The target in these notes was a TfoX/Sxy family transcriptional regulator of competence genes from Terracoccus luteus, and the chain shown may be only one domain of it. Proteins of this family are best known for helping to control the uptake of DNA by bacteria.

Target sequence: MSTSDEAGVQAVDEARESFVDLLPMGPDIELRRMFGTLAALVDGHVFALVLGDQIGVKVGEAGRSELSRMPGSAPLLLGGRPMVSFPALPPGLDDDEVHAWLSRARDHVVAHPPQPRRRRR

The binder was a nanobody, a single antibody domain that makes most of its contacts through three loops, CDR1, CDR2 and CDR3. Its residues are numbered sequentially along the chain, not by an antibody scheme.

Starting binder: QVQLVESGGGLVQPGGRLRLSCAASGFEGRLKNMQWYRQSPGTERELVAAIHSKISFRDYGDSVKGRFTISRDNAKTTVYLEMNSLKPEDTATYYCSAIVDFRLYWGRGTQVTVSS

Every structure and every ranking here was computed; nothing was tested at the bench, so the verdicts describe how good an interface was predicted to look.

The site on the target had two characters. Its helices offered an acidic face, with E14, E17, D21 and D95, and with H99 nearby. Beside it lay a greasy area built from V20, L22, M25, I29, L31 and L38, edged by the loop from L23 to P27. In the starting model, binder K32 in CDR1 paired with target E17 and D21, and binder K54 in CDR2 paired with D95. Binder I99 and F102, both in CDR3, covered the nonpolar part. Each candidate below was built on the parent, meaning the best design up to that point.

The first candidate carried F102I. In CDR3, F102 had lain against target R16, E17, V20 and L38. Per the model, this replacement probably boosted affinity for the target, and it became the parent. I102 now rested on L31, R33 and L38, while the neighboring binder residue D101 formed a salt bridge with target R33. A compact aliphatic side chain among leucines, plus the new charge pair, may account for the gain.

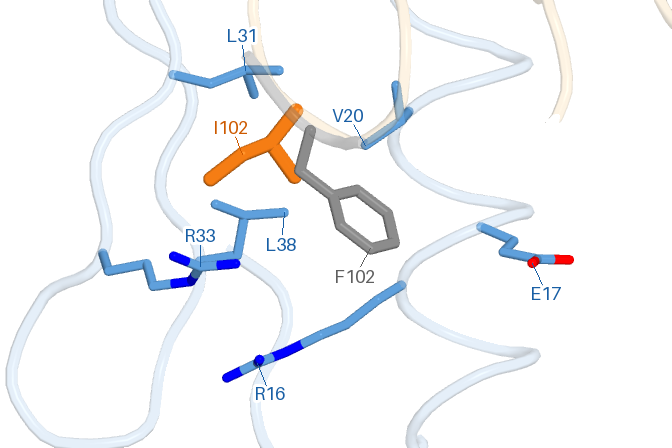
F102I in CDR3, with the old side chain in gray, the new one in orange and target residues including V20, L31, R33 and L38 in blue. The close-ups each come from a single predicted structure, whose polar contacts are dashed; the text follows the consensus of the predictions, so the two can differ.

Next came K54N together with I102L. K54 had been in contact with target D21, and I102 with L31, R33 and L38. With both in place, predicted binding was far weaker than for the parent, which was kept. The model could not settle on a reliable arrangement, so there were no new contacts to read. Asparagine does lack lysine's positive charge, a plausible handicap beside acids, but the two replacements cannot be judged separately.

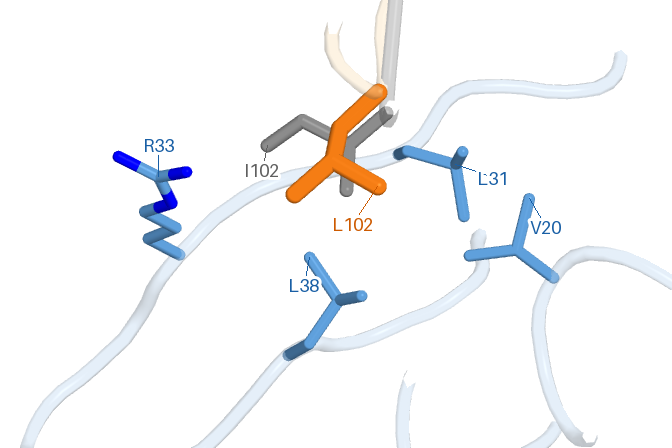
I102L in CDR3, near target V20, L31, R33 and L38.

The third candidate was L104F, also in CDR3, where L104 had only grazed target M25 and I29. Scoring against the target placed it above the parent in predicted binding, and F104 was carried forward. The phenylalanine made firm contact with M25 and L31. Its larger nonpolar surface probably suited that greasy patch better.

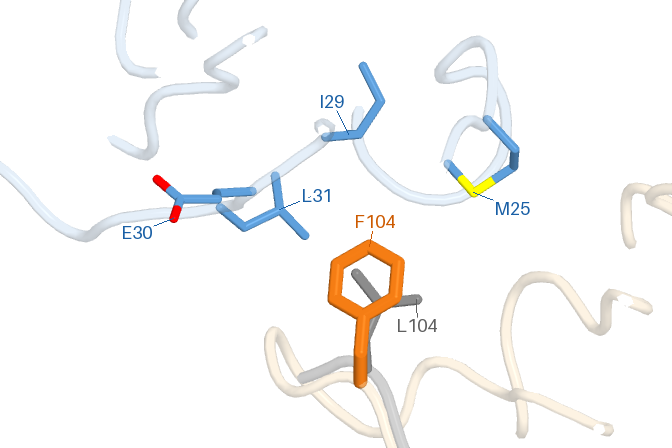
L104F in CDR3, near target M25, I29, E30 and L31.

Q35F and I99F were then tried as a pair. Q35 in CDR1 and I99 in CDR3 had both touched target M25. The pair probably impaired binding, and severely, according to the prediction; the parent stayed. No trustworthy pose emerged. Two bulky rings converging on one methionine may have been too much to fit, though nothing in the model confirms that.

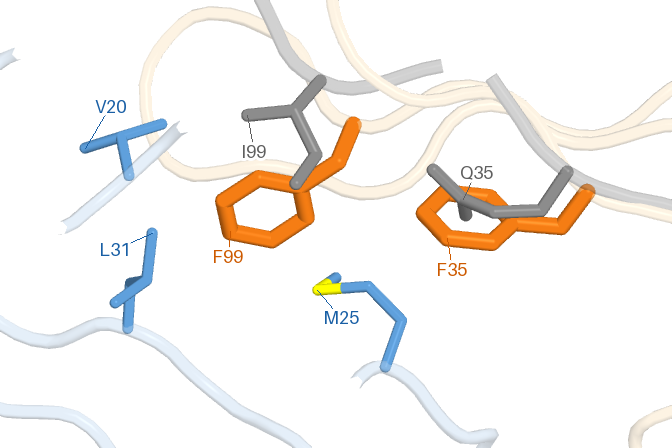
I99F and Q35F, near target V20, M25 and L31.

Position 102 was revisited with I102Y, starting from an isoleucine in contact with L31, R33 and L38. Assuming the binder acquired this replacement, the complex was predicted to be about as stable as before, and the parent was retained. Y102 touched V20 and L38. Binder K32 gained a salt bridge with D21, but N33 lost its hydrogen bond to the backbone of D21, and D101 lost its pairing with R33. Gains and losses may simply have offset each other.

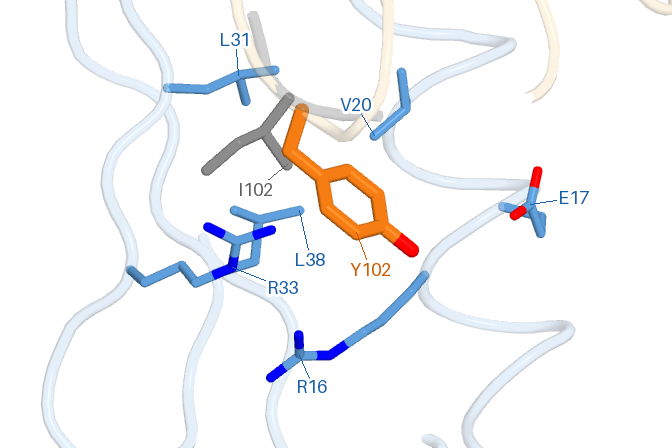
I102Y in CDR3, near target V20, L31, R33 and L38.

A triple candidate followed: D59G, I102V and F104L. D59 in CDR2 had brushed M25 and H99, I102 had sat on L31, R33 and L38, and F104 had covered M25 and L31. Per the model, the set probably lowered affinity for the target by a wide margin, so the parent was unchanged. The pose was again unreliable. Valine and leucine are both smaller than the residues they replaced, so lost nonpolar contact is a reasonable suspicion, but no single replacement can be blamed.

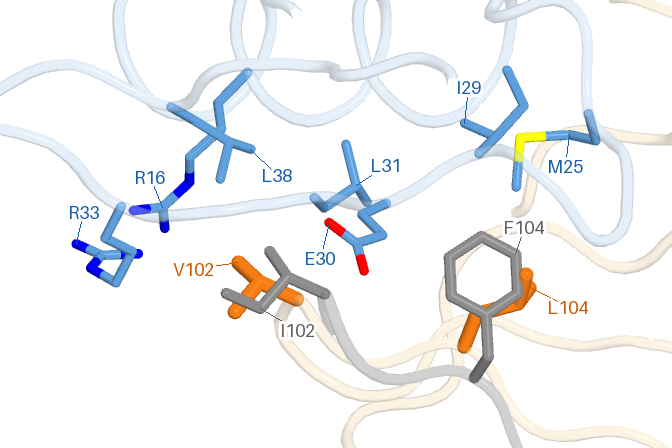
I102V and F104L in CDR3, near target M25, I29, L31 and L38.

R30Y altered CDR1, where R30 had formed salt bridges with target E17 and D21. With it in place, predicted binding was about the same as for the parent, which was kept. Y30 held no lasting contact with the target, while K32 moved against D21. Charge pairs at an exposed surface can be worth little overall, because both partners give up water to form them; that may be why the loss went unpunished here.

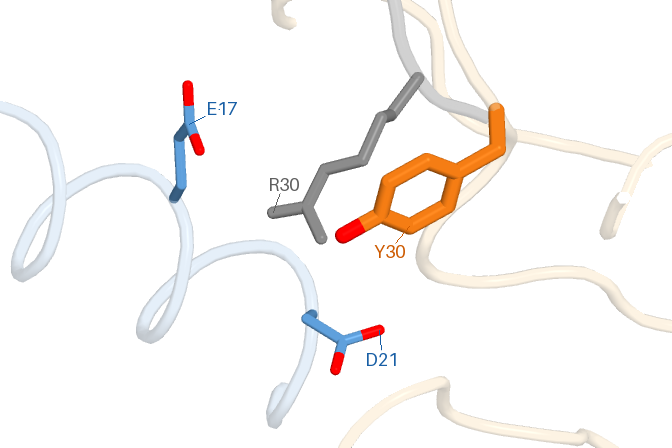
R30Y in CDR1, near target E17 and D21.

Another triple combined N33V, Q35F and F57L. N33 had made a hydrogen bond to the backbone of D21 and touched M25, Q35 had touched M25, and F57 in CDR2 had lain on D96 and H99. Scoring placed this candidate far below the parent in predicted binding, and it was dropped. V33 still met D21 and M25, F35 met M25, and L57 kept only H99. Binder R45 gained contact with P27, but F104 let go of M25. Valine's side chain cannot form hydrogen bonds, so the lost bond to D21 may have contributed, alongside the other changes.

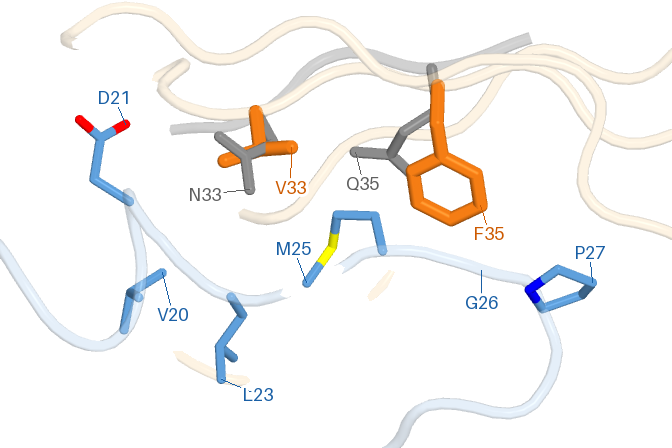
N33V and Q35F in CDR1, near target D21, L23, M25 and P27.

D59Y was tested alone, at a CDR2 position that had scarcely reached M25 and H99. It probably impaired binding badly, by the model's estimate, and the parent stood. No dependable pose was found. The slight contacts of D59 do not explain so large a drop.

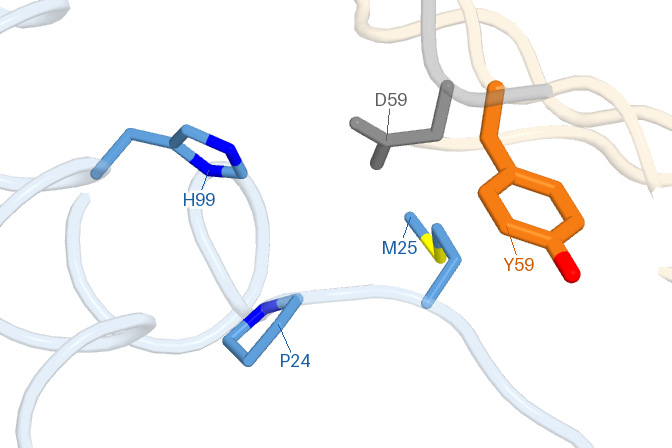
D59Y in CDR2, near target P24, M25 and H99.

K54R exchanged one positive side chain for another. K54 had made a hydrogen bond to target S18 and touched D21 and D95. Assuming the binder acquired this replacement, the complex was expected to be about as stable as before, so K54 remained. R54 kept the bond to S18 and formed a salt bridge with D21, and K32 also paired with D21. Keeping the positive charge beside the acids is the likely reason so little changed.

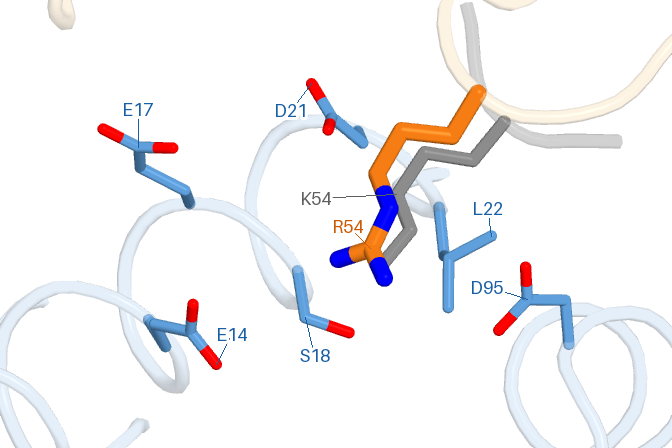
K54R in CDR2, near target E14, S18, D21 and D95.

K32R and H52Y arrived together. K32 had rested on V20, and H52 in CDR2 had made a hydrogen bond to the backbone of D21. Per the model, the pair probably boosted affinity for the target strongly, and both became part of the parent. R32 formed salt bridges with E17 and D21 and kept V20, though it came near the like charge of target R16. Y52 made a hydrogen bond to the backbone of M25 and covered M25 and H99. Some contacts by N33, S53 and F57 disappeared. Tyrosine's mix of ring and hydroxyl fits a partly greasy, partly polar spot, but the credit must be shared.

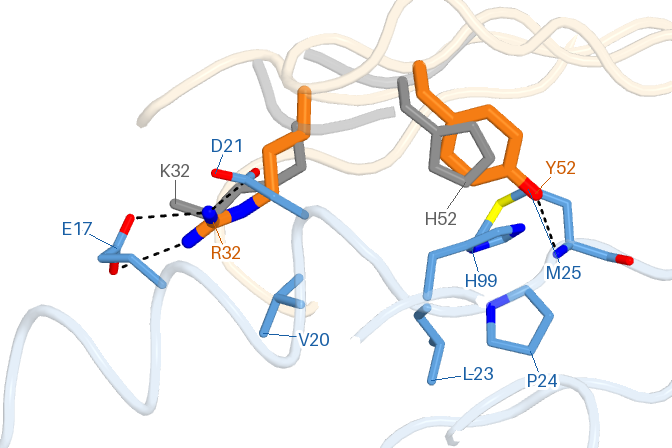
H52Y and K32R, near target E17, D21, M25 and H99.

N33I then replaced the asparagine whose side chain was bonded to the backbone of D21. With it in place, predicted binding was weaker than for the parent, which was retained. I33 lay on L23 and M25, and Y52 shifted from M25 to L22 and L23. Isoleucine gained greasy contact but could not replace the hydrogen bond, the probable cost.

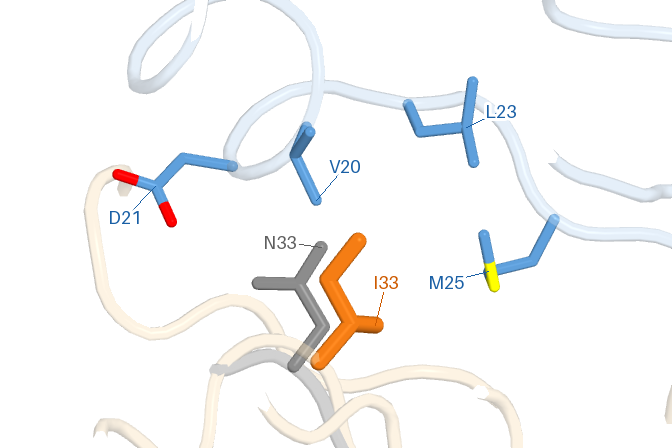
N33I in CDR1, near target V20, D21, L23 and M25.

R30H was paired with I99Y. R30 had bridged to E17 and D21, and I99 had touched M25. Scoring placed the candidate far below the parent in predicted binding, and the parent was kept. H30 retained only a hydrogen bond to E17. Y99 reached M25 and L31, but F104 lost its contacts with E30 and L31. Crowding between the two CDR3 rings is possible; the contacts cannot divide the blame.

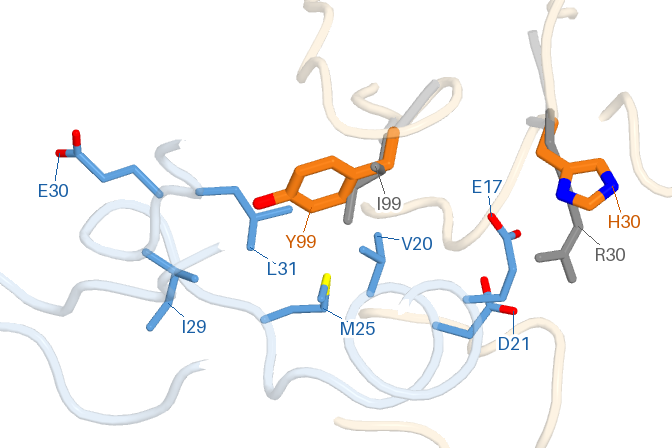
I99Y and R30H, near target E17, D21, M25 and L31.

R30G removed the side chain that had been paired with E17 and D21. It probably impaired binding severely, according to the model, so R30 stayed. G30 had no steady contact, and R32 lost both its salt bridge with E17 and its contact with V20, although K54 gained a bridge to D21. Since R30Y had been tolerated in an earlier parent, the missing charge may not be the whole story. Glycine's flexibility may have unsettled the loop.

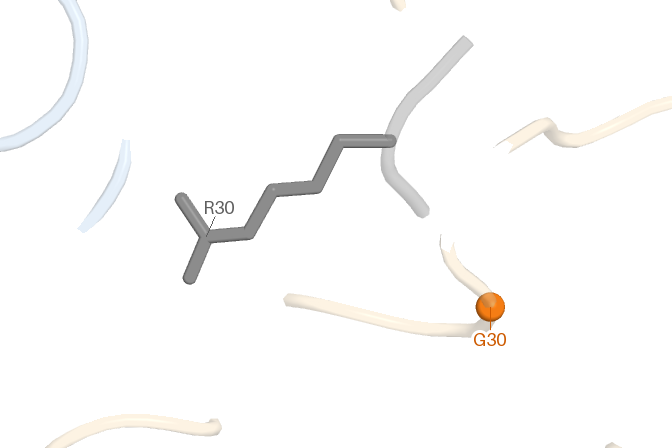
R30G in CDR1, with the old binder laid onto the new pose and no target residue close enough to be drawn.

R32H changed the neighbor that bridged to E17 and D21 and touched V20. Assuming the binder acquired it, the complex was predicted to be roughly as stable as before, and R32 was kept. H32 made hydrogen bonds to E17 and D21 and still lay on V20, while S53 regained a hydrogen bond to D21. Histidine is polar enough to go on serving the acids, which probably explains the near tie.

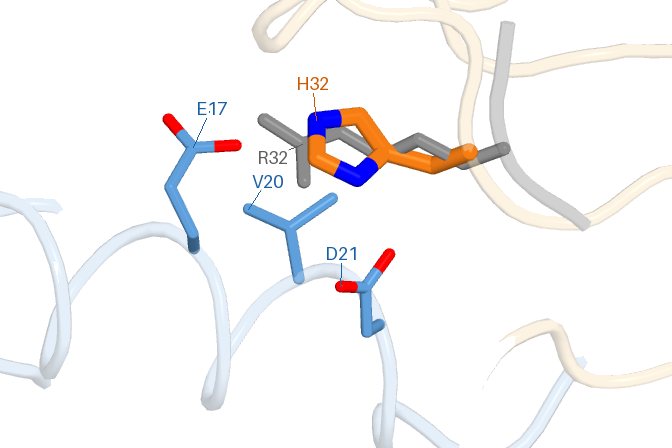
R32H in CDR1, near target E17, V20 and D21.

K54R returned, now with F57K and I99L. K54 had touched D21 and bridged to D95, F57 had barely met H99, and I99 had touched M25. Per the model, the trio probably boosted affinity for the target, and all three were carried forward. R54 formed salt bridges with E14, D21 and D95, K57 made a hydrogen bond to H99, and L99 moved onto V20. Arginine's longer, charged side chain suits a cluster of acids, yet K54R alone had earlier changed little, so the gain belongs to the group.

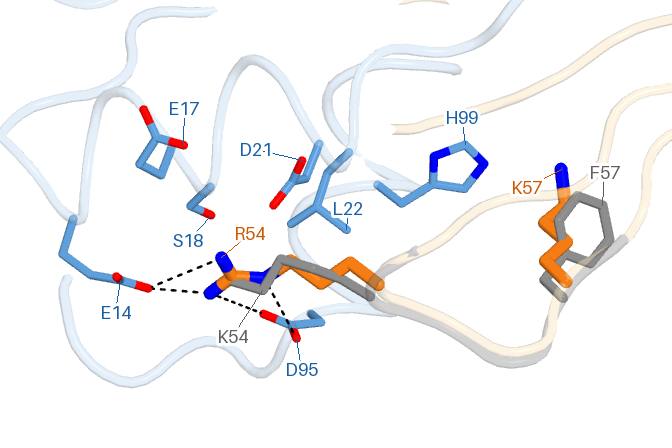
K54R and F57K in CDR2, near target E14, D21, D95 and H99.

The next candidate joined R30N, R54K and L99F. R30 had bridged to E17 and D21, R54 to E14, D21 and D95, and L99 had lain on V20. With all three in place, predicted binding was weaker than for the parent, which was kept. N30 hardly met E17, and K54 touched only D21. F99 spread over V20, M25 and L31. The extra greasy contact apparently did not make up for the lost charge pairs, though the shares are unknown.

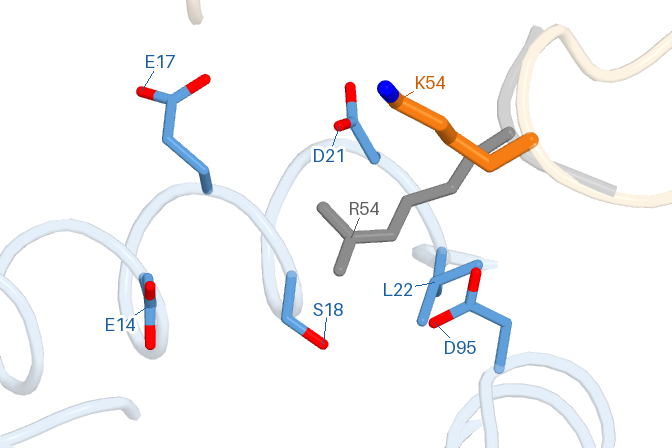
R54K in CDR2, near target E14, D21, L22 and D95.

Last came R54Y, tested alone against the same arginine and its three acidic partners. Scoring placed it below the parent in predicted binding, so R54 stayed. Y54 touched only D21, while I55 picked up D96. A neutral side chain cannot form salt bridges with the acids, the likeliest reason for the drop.

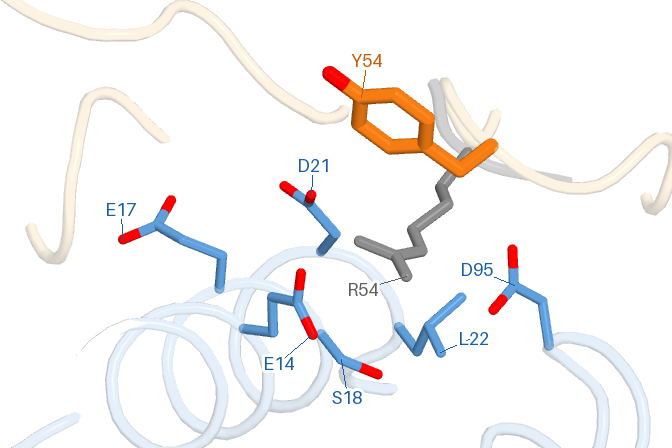
R54Y in CDR2, near target E14, S18, D21 and D95.

The best design overall was therefore the candidate that brought in K54R, F57K and I99L on top of F102I, L104F, K32R and H52Y. It was predicted to bind far better than the starting design.

Final binder: QVQLVESGGGLVQPGGRLRLSCAASGFEGRLRNMQWYRQSPGTERELVAAIYSRISKRDYGDSVKGRFTISRDNAKTTVYLEMNSLKPEDTATYYCSALVDIRFYWGRGTQVTVSS

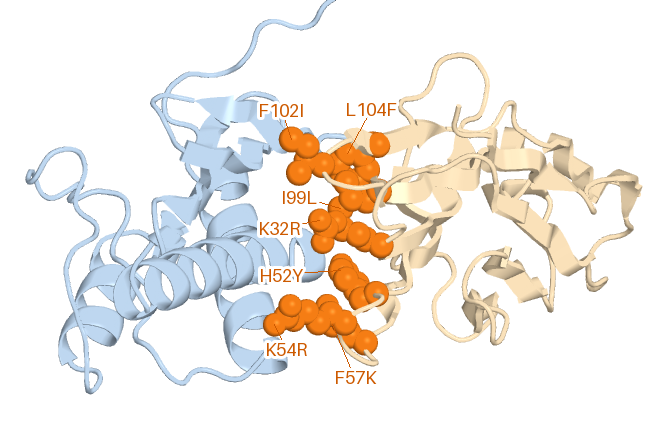
The whole final complex, with the target in pale blue, the binder in pale orange and the side chains that differ from the start as orange spheres.

What did the predictions favor against this target? Facing the acids, they favored positive side chains at 30 and 54. At 54, arginine was preferred to tyrosine in a clean test, while its edge over lysine depended on context. At 30, glycine did badly, yet tyrosine was once tolerated. Position 32 wanted a side chain that could engage E17 and D21, and arginine and histidine served about equally.

At 33, asparagine's bond to the backbone of D21 looked worth keeping: isoleucine did worse alone, and valine failed in company. Y52 joined M25 to H99, and K57 also reached H99, but each was only seen to help alongside other changes.

Over the greasy patch, phenylalanine suited 104. Isoleucine suited 102, with tyrosine about as good. At 99, leucine came in with a successful group, whereas every candidate that introduced an aromatic ring there fell behind, always with other changes present. Phenylalanine at 35 likewise appeared only in failures. Finally, D59 is best left alone, since tyrosine there was predicted to be very harmful for reasons the contacts do not reveal.